# Substitutions in a minibinder against a bacterial RAMA domain-containing protein

The target was a bacterial RAMA domain-containing protein, or possibly one domain of it.

Target sequence: MISKRQRKKIARQMPPVGTTLTAGHKGQPHTAVIVEAKDRPAGRAVKYGDEVFASLSGAAKAVTGHSTNGWVFWHPAEDSEQ

Starting binder sequence: GPEAEEEAAAKQEVPEEVEDELIALIKKANKLQKEGAPEEKKDYYYKKLDKIRKKNGISEAWVDQKMAEYADD

Structure prediction before any mutation:
Amino acid sequence: MISKRQRKKIARQMPPVGTTLTAGHKGQPHTAVIVEAKDRPAGRAVKYGDEVFASLSGAAKAVTGHSTNGWVFWHPAEDSEQ
Amino acid sequence: GPEAEEEAAAKQEVPEEVEDELIALIKKANKLQKEGAPEEKKDYYYKKLDKIRKKNGISEAWVDQKMAEYADD
Repeated sequence: MISKRQRKKIARQMPPVGTTLTAGHKGQPHTAVIVEAKDRPAGRAVKYGDEVFASLSGAAKAVTGHSTNGWVFWHPAEDSEQ
Repeated sequence: GPEAEEEAAAKQEVPEEVEDELIALIKKANKLQKEGAPEEKKDYYYKKLDKIRKKNGISEAWVDQKMAEYADD
């Protein structure tokens, strides 16, 4: 008999494709963009620099060099269409 | 494939005591960010989180799921 917690599903959804994300780290601005990713479960991924990341936190780690909560780190810019 | 492996890693079984420790570190880092703490303080907790998850064989995908879950802390 095994007693263990049930895992919660992630309830959060990434911003729409085309959304620009901004963040500051060590006094430097960084930007990323939500892109379409048909091969992902949610159809969205995060492009930062020349790489595409499966999650906001993956992109945030590319900026900071360690695990970082991308849901807190990145800030969506309003009218991002570029 | 890589996508299937990533999804399986996010659903990884984690011992309750290790899970609780990792969640506490996530919440501490979130609190520091909300308080506007210096990057050095936030970095300390994030690096400690990385050390513990690597020691216990816990995936980055699992941690990312918990970060999303507790982002509104």

Every structure and every change in binding described here came from computation, not from measurement.

## Trial 1: E39I+D64S

When E39I+D64S was introduced, predicted binding fell far below that of the starting design. Binder Glu39, in helix 3, had rested against target His25, while binder Asp64, in helix 4, had hydrogen-bonded to target Ser55 and Ser57. The pair removed negative charges from separate parts of the interface. The variant could not be placed reliably on the target, and neither substitution could be blamed individually. Both were dropped.

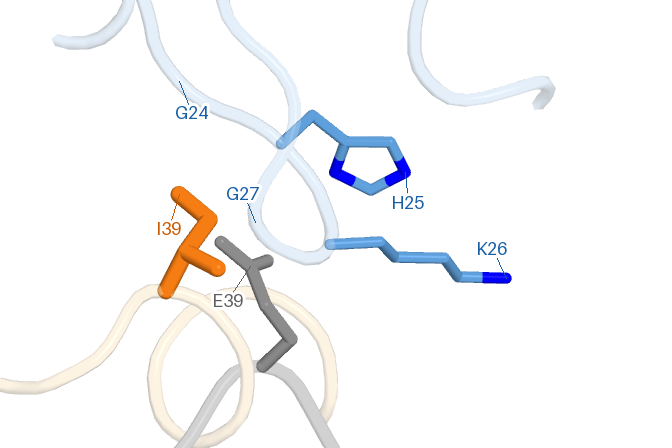
E39I beside target His25 and Lys26, with the old side chain in gray, the new one in orange and target residues in blue. Each close-up shows one of several predicted models, with close polar atoms joined by dashes; the discussion ignores those that don't recur across predictions.

## Trial 2: K34R

After K34R, computed binding to the target improved. Neither lysine nor arginine at this helix 2 position touched the target consistently, and the positive charge was preserved. Elsewhere, binder Ala71 gained contact with target Trp71, so the benefit may have been indirect, although the contacts did not show how. K34R was carried forward.

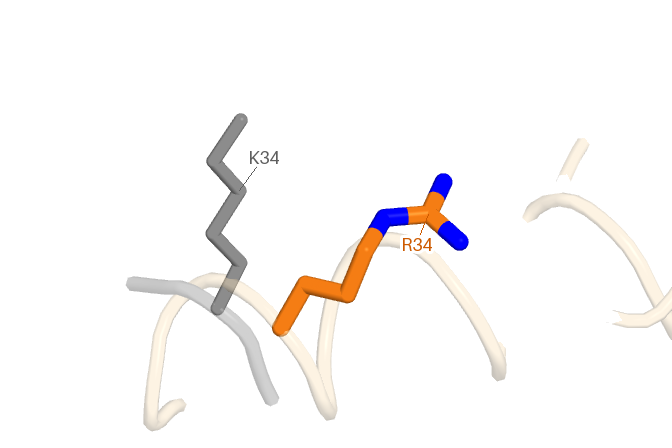
K34R in the binder, with no target residue near enough to be drawn.

## Trial 3: D64Y

The D64Y variant's engagement with the target was predicted to remain steady. In the best design so far, binder Asp64 hydrogen-bonded to target Ser55. Tyrosine gave up that bond and lay against target Ser57 and Gly58, perhaps making up in surface contact what it lost in polar interaction. Asp64 stayed.

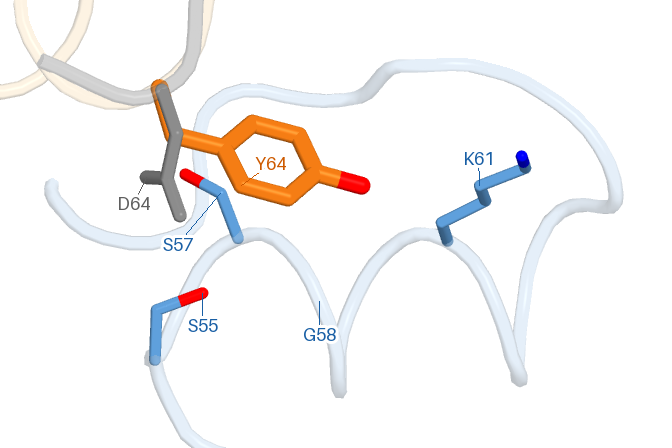
D64Y near target Ser55, Ser57, Gly58 and Lys61.

## Trial 4: N30W+E39T+D72E

Relative to the best design so far, N30W+E39T+D72E made a much poorer predicted binder. Binder Asn30, in helix 2, had hydrogen-bonded to target Asn69. Binder Glu39 had touched target His25 and Lys26 and bonded to the latter's backbone, and binder Asp72, in the C-terminal tail, had formed a salt bridge with target Arg12.

No trustworthy complex emerged for the variant. A bulky tryptophan, a short neutral threonine or a longer acid could each have upset these polar contacts, but their effects were not separated. None was kept.

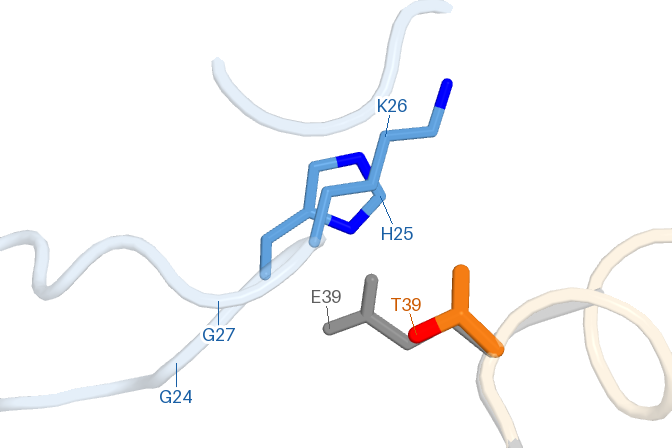
E39T near target His25 and Lys26, with the variant laid onto the earlier design's pose.

## Trial 5: D20Q

The D20Q variant's predicted affinity stayed level with the best design so far. Binder Asp20, in helix 2, had paired with target Arg5 in the starting model but no longer held a lasting contact, and glutamine made none either. Elsewhere, binder Arg53 approached the similarly charged target Lys61, and binder Glu39 lost its bond to the backbone of target Lys26, with no evident net cost. D20Q was set aside.

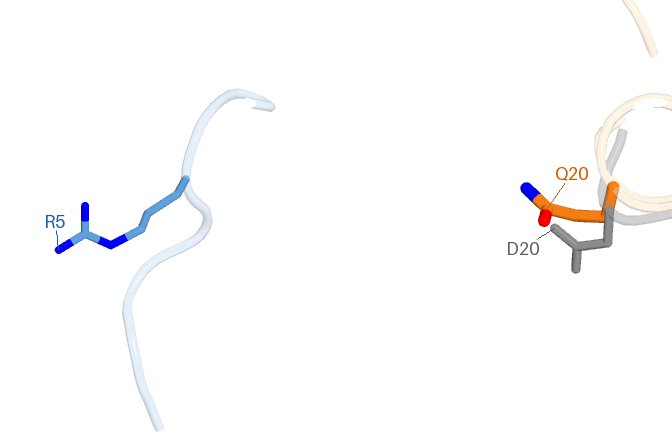
D20Q shown with target Arg5.

## Trial 6: D73P

According to the model, D73P impaired recognition of the target. The binder's last residue had no stable contact as either aspartate or proline, but its neighbors suffered. Binder Ala71 lost contact with target Arg12 and Trp71, and binder Asp72 lost its salt bridge to that arginine. Proline restricts the backbone of the residue before it, which may have drawn the tail out of position. The substitution was rejected.

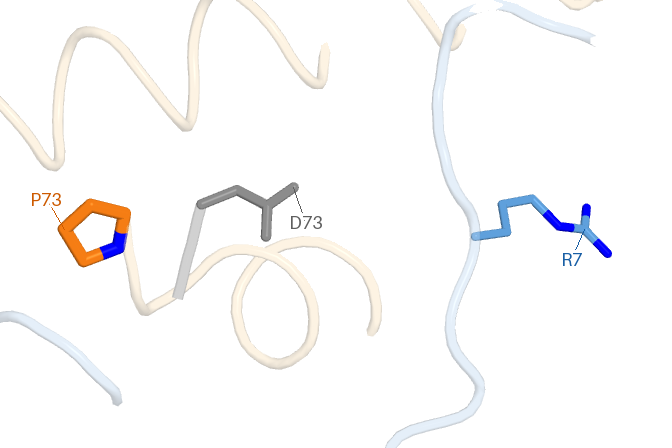
D73P shown with target Arg7.

## Trial 7: E39M

With E39M in the binder, binding was predicted to weaken. Methionine still lay against target His25 and Lys26, but lacked glutamate's charge and its hydrogen bond to the Lys26 backbone. That bond had vanished without penalty in trial 5, so losing the negative charge beside a lysine was perhaps the more important change. Glu39 was retained.

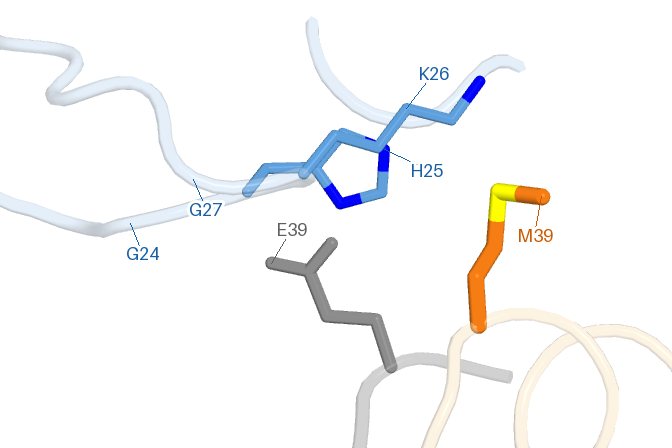
E39M beside target Gly24, His25, Lys26 and Gly27.

## Trial 8: M67N+A68I

Modelled binding after M67N+A68I was greatly reduced. In helix 4, binder Met67 had lain along target Ser67, Thr68 and Asn69, and binder Ala68 against target Arg12 and Trp71. Their backbones had hydrogen-bonded to Asn69 and Arg12, respectively.

The variant found no dependable position on the target. Asparagine is shorter and more polar than methionine, and isoleucine is branched and bulkier than alanine, so either might have spoiled this close fit. Both were discarded.

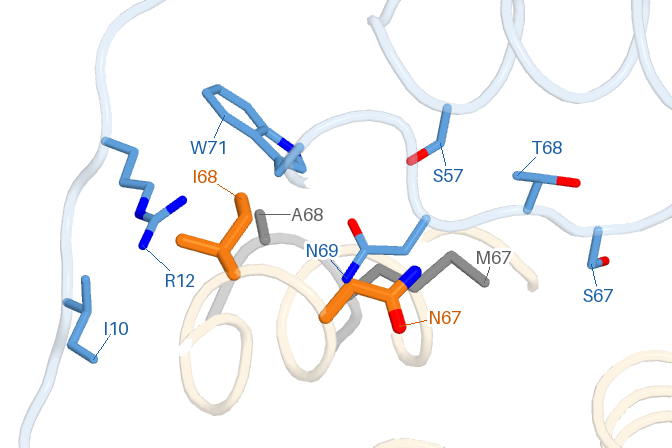
M67N+A68I near target Arg12, Ser67, Thr68, Asn69 and Trp71.

## Trial 9: D64Q

The D64Q variant was expected to engage the target about as well as the best design so far. Glutamine kept the hydrogen bond to target Ser55 and also touched Ser57. Binder Glu60 settled against target Lys61, while binder Glu39 lost its bond to the target backbone. Together with D64Y, this suggested that position 64 did not need a negative charge. D64Q was not adopted.

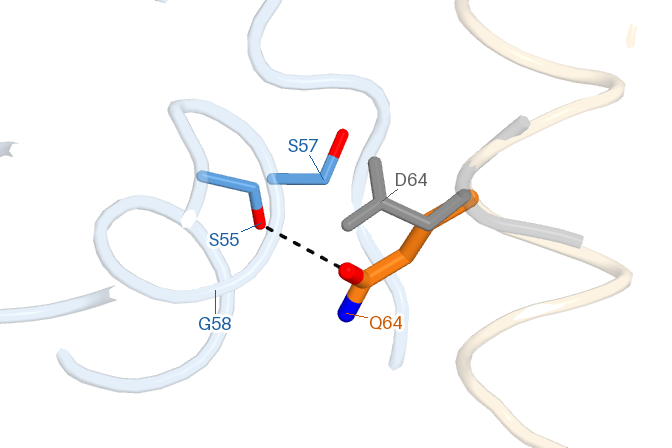
D64Q beside target Ser55, Ser57 and Gly58.

## Trial 10: E39Q+R53H+A68L

Compared with the best design so far, E39Q+R53H+A68L gave a far poorer binder in the prediction. It neutralized the acid facing target His25 and Lys26, replaced a helix 3 arginine that only grazed target Ser67, and enlarged the alanine beside target Arg12 and Trp71. The resulting complex was too uncertain for its contacts to be read, leaving each substitution's share unknown. All were dropped.

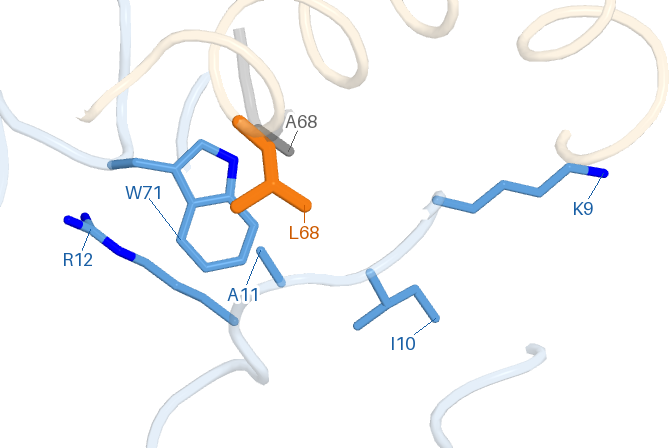
A68L near target Ile10, Ala11, Arg12 and Trp71.

## Trial 11: Q33M

The Q33M variant's computed affinity rose above that of the best design so far. Binder Gln33, in helix 2, had touched target Val72, whereas methionine reached both Val72 and Phe73. A flexible nonpolar side chain plausibly suited this hydrophobic patch better than an amide, which is costly to shield from water. The backbone of binder Glu69 also gained a hydrogen bond to target Arg7. Q33M was carried forward alongside K34R.

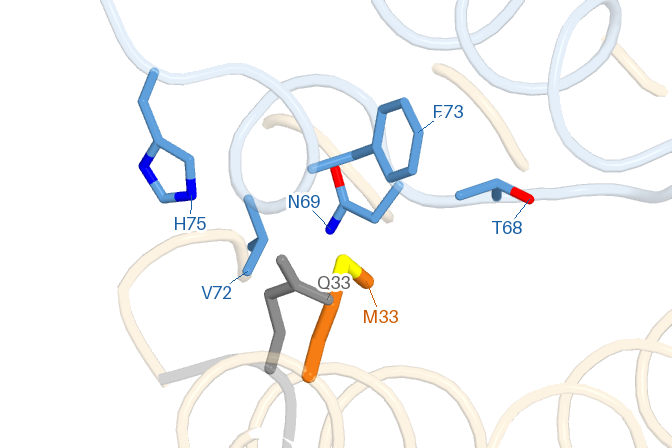
Q33M near target Asn69, Val72 and Phe73.

## Trial 12: A68L

In the model, A68L on its own impaired recognition of the target. Leucine preserved alanine's backbone hydrogen bond to target Arg12 and its contact with Trp71, and added packing against target Ile10 and Arg12. The contacts therefore did not explain the loss. Crowding was one possibility, consistent with the poor showing of both earlier variants that enlarged this residue. Ala68 remained.

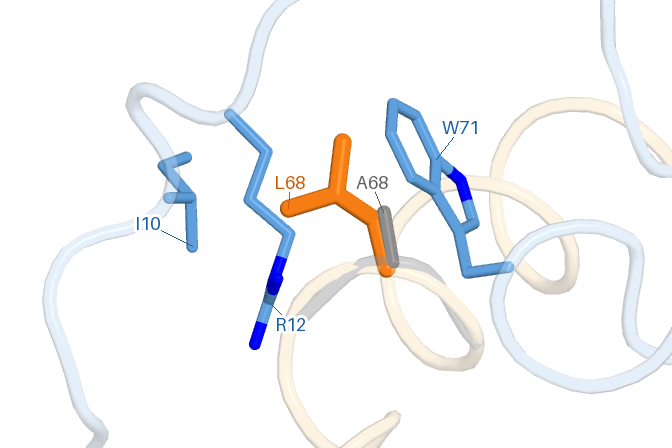
A68L beside target Ile10, Arg12 and Trp71.

## Trial 13: A71W

When A71W was introduced into the binder's tail, predicted binding weakened. Alanine had touched target Arg12 and Trp71, but tryptophan kept only Arg12. Binder Ala68 and Glu69 came against target Ala11, the backbone bonding between binder Ala68 and target Arg12 changed, and hydrogen bonds to target Arg7 and Lys26 disappeared. The large ring seemed to have shifted the surrounding fit, and it was not kept.

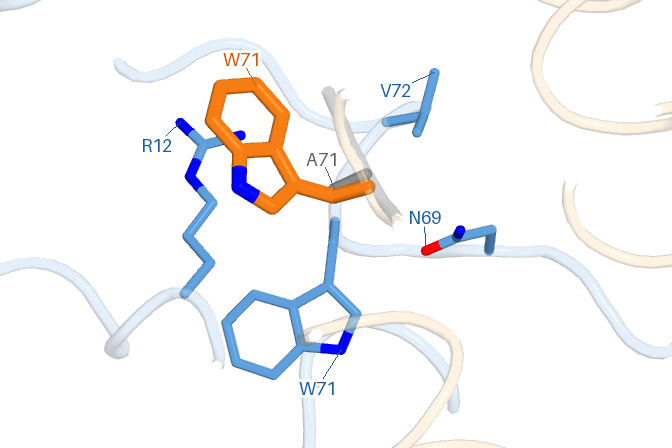
A71W near target Arg12, Asn69, Trp71 and Val72.

## Trial 14: D43L

Predicted binding after D43L was essentially unchanged. Binder Asp43, in helix 3, had both leaned on and hydrogen-bonded to target His66, and leucine kept only the packing. Binder Glu39 left target Lys26 and bonded to His66, possibly compensating, while binder Asp50 lost its bond to the backbone of target Ser67. Asp43 was retained.

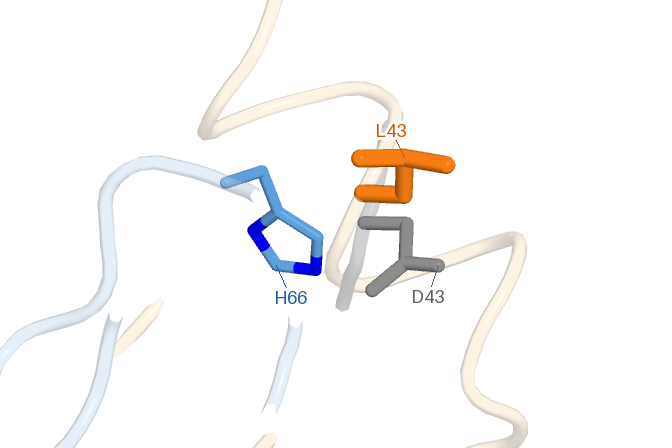
D43L beside target His66.

## Trial 15: I58V+D73Q

The I58V+D73Q variant's engagement with the target was predicted to strengthen. Binder position 58, in the loop between helices 3 and 4, made no persistent contact before or after. Binder Asp73 had by now formed a salt bridge with target Arg7, which glutamine merely brushed, and binder Glu69 lost its backbone bond to the same arginine. These losses did not account for the gain, and neither substitution was tested alone. Both were carried forward.

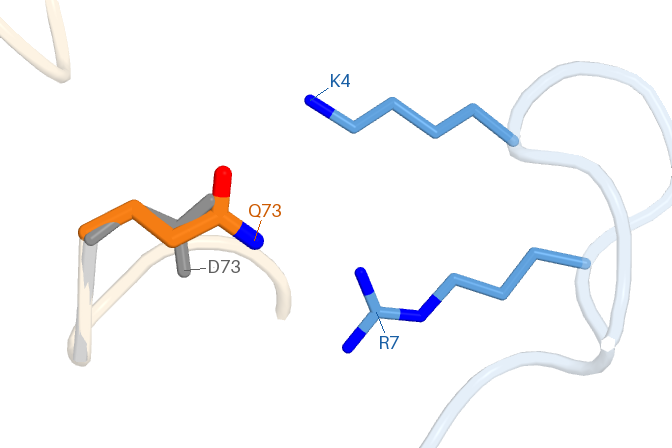
D73Q near target Lys4 and Arg7.

## Trial 16: E3V

Relative to the best design so far, E3V made a better predicted binder. Binder Glu3, in helix 1, had sat close to target Asp39, bringing like charges together. Valine removed that charge and rested against target Pro41, so the gain probably reflected relief of repulsion, a new nonpolar contact or both. Binder Asp50 also gained packing against target Ser67. E3V was kept.

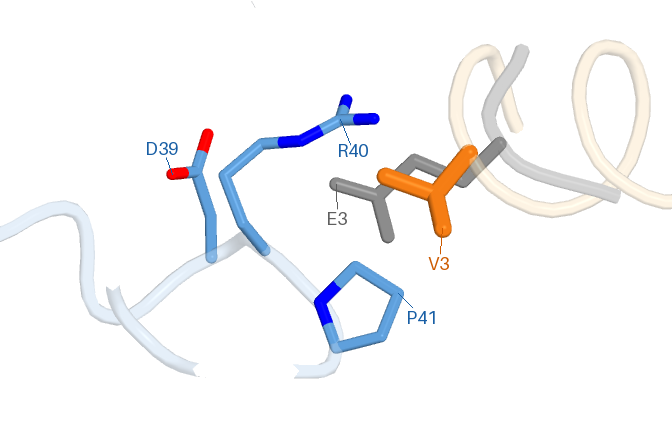
E3V beside target Asp39, Arg40 and Pro41.

## Trial 17: E13R+E39D+K42I

The E13R+E39D+K42I variant's modelled affinity climbed above that of the best design so far. Binder positions 13, in a loop, and 42, in helix 3, had no regular target contact in either form. Binder Asp39 kept glutamate's charge, its packing against target His25 and Lys26, and its bond to the Lys26 backbone, but lost a hydrogen bond to His25. Binder Met67 also lost contact with target Ser67. The contacts offered no clear reason for the improvement, which could be credited only to the combination. All three were kept.

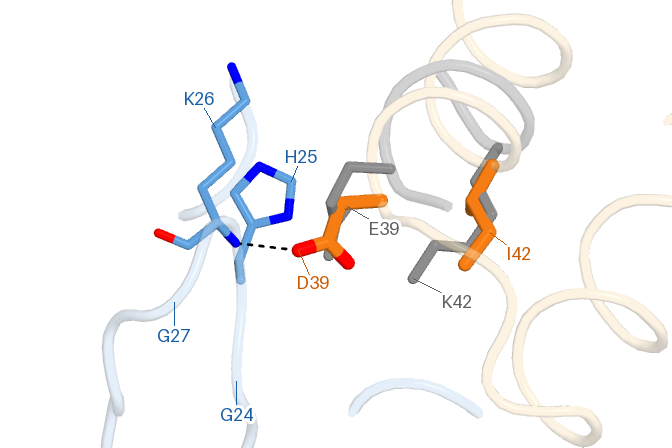
E39D+K42I shown with target Gly24, His25, Lys26 and Gly27.

## The resulting design

The best design overall carried E3V+E13R+Q33M+K34R+E39D+K42I+I58V+D73Q. It was predicted to bind far better than the starting design, and its interface was modelled with confidence.

Final binder sequence: GPVAEEEAAAKQRVPEEVEDELIALIKKANKLMREGAPDEKIDYYYKKLDKIRKKNGVSEAWVDQKMAEYADQ

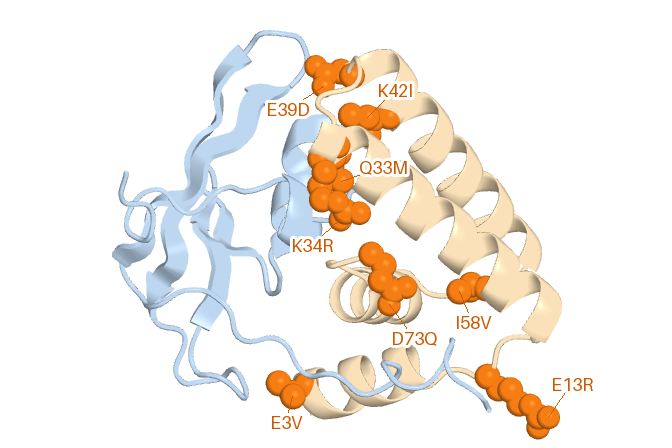
The whole final complex, with the target in pale blue, the binder in pale orange and side chains that differ from the start as orange spheres.

## What this target wants from a binder

The predictions favored a binder whose helices covered the target loop from His66 to Asn69. Binder Tyr46 and Met67 supplied broad packing there, Lys47 lay against target His66, and binder Asn30 and Asp50 offered short polar side chains for hydrogen bonds. Farther out, binder Glu6, Glu60 and Asp72 paired with target Arg40, Lys61 and Arg12, respectively. None of these binder residues was varied alone, so their importance was inferred mainly from the structures.

The clearest preferences were for methionine at binder position 33, against target Val72 and Phe73, and valine in place of an acid at position 3, beside target Asp39 and Pro41. Binder position 39 did best with an acid facing target His25 and Lys26, and positions 68 and 71 with alanine against target Arg12 and Trp71. Binder Arg34 was also favored, without a direct contact. Position 43 tolerated leucine, and position 64 tolerated tyrosine or glutamine.

The predictions argued against neutralizing binder position 39, adding bulk at 68 or 71, or ending the tail with proline. They favored side chains matched to the local charge and the available space, and extra contact alone did not ensure better predicted binding.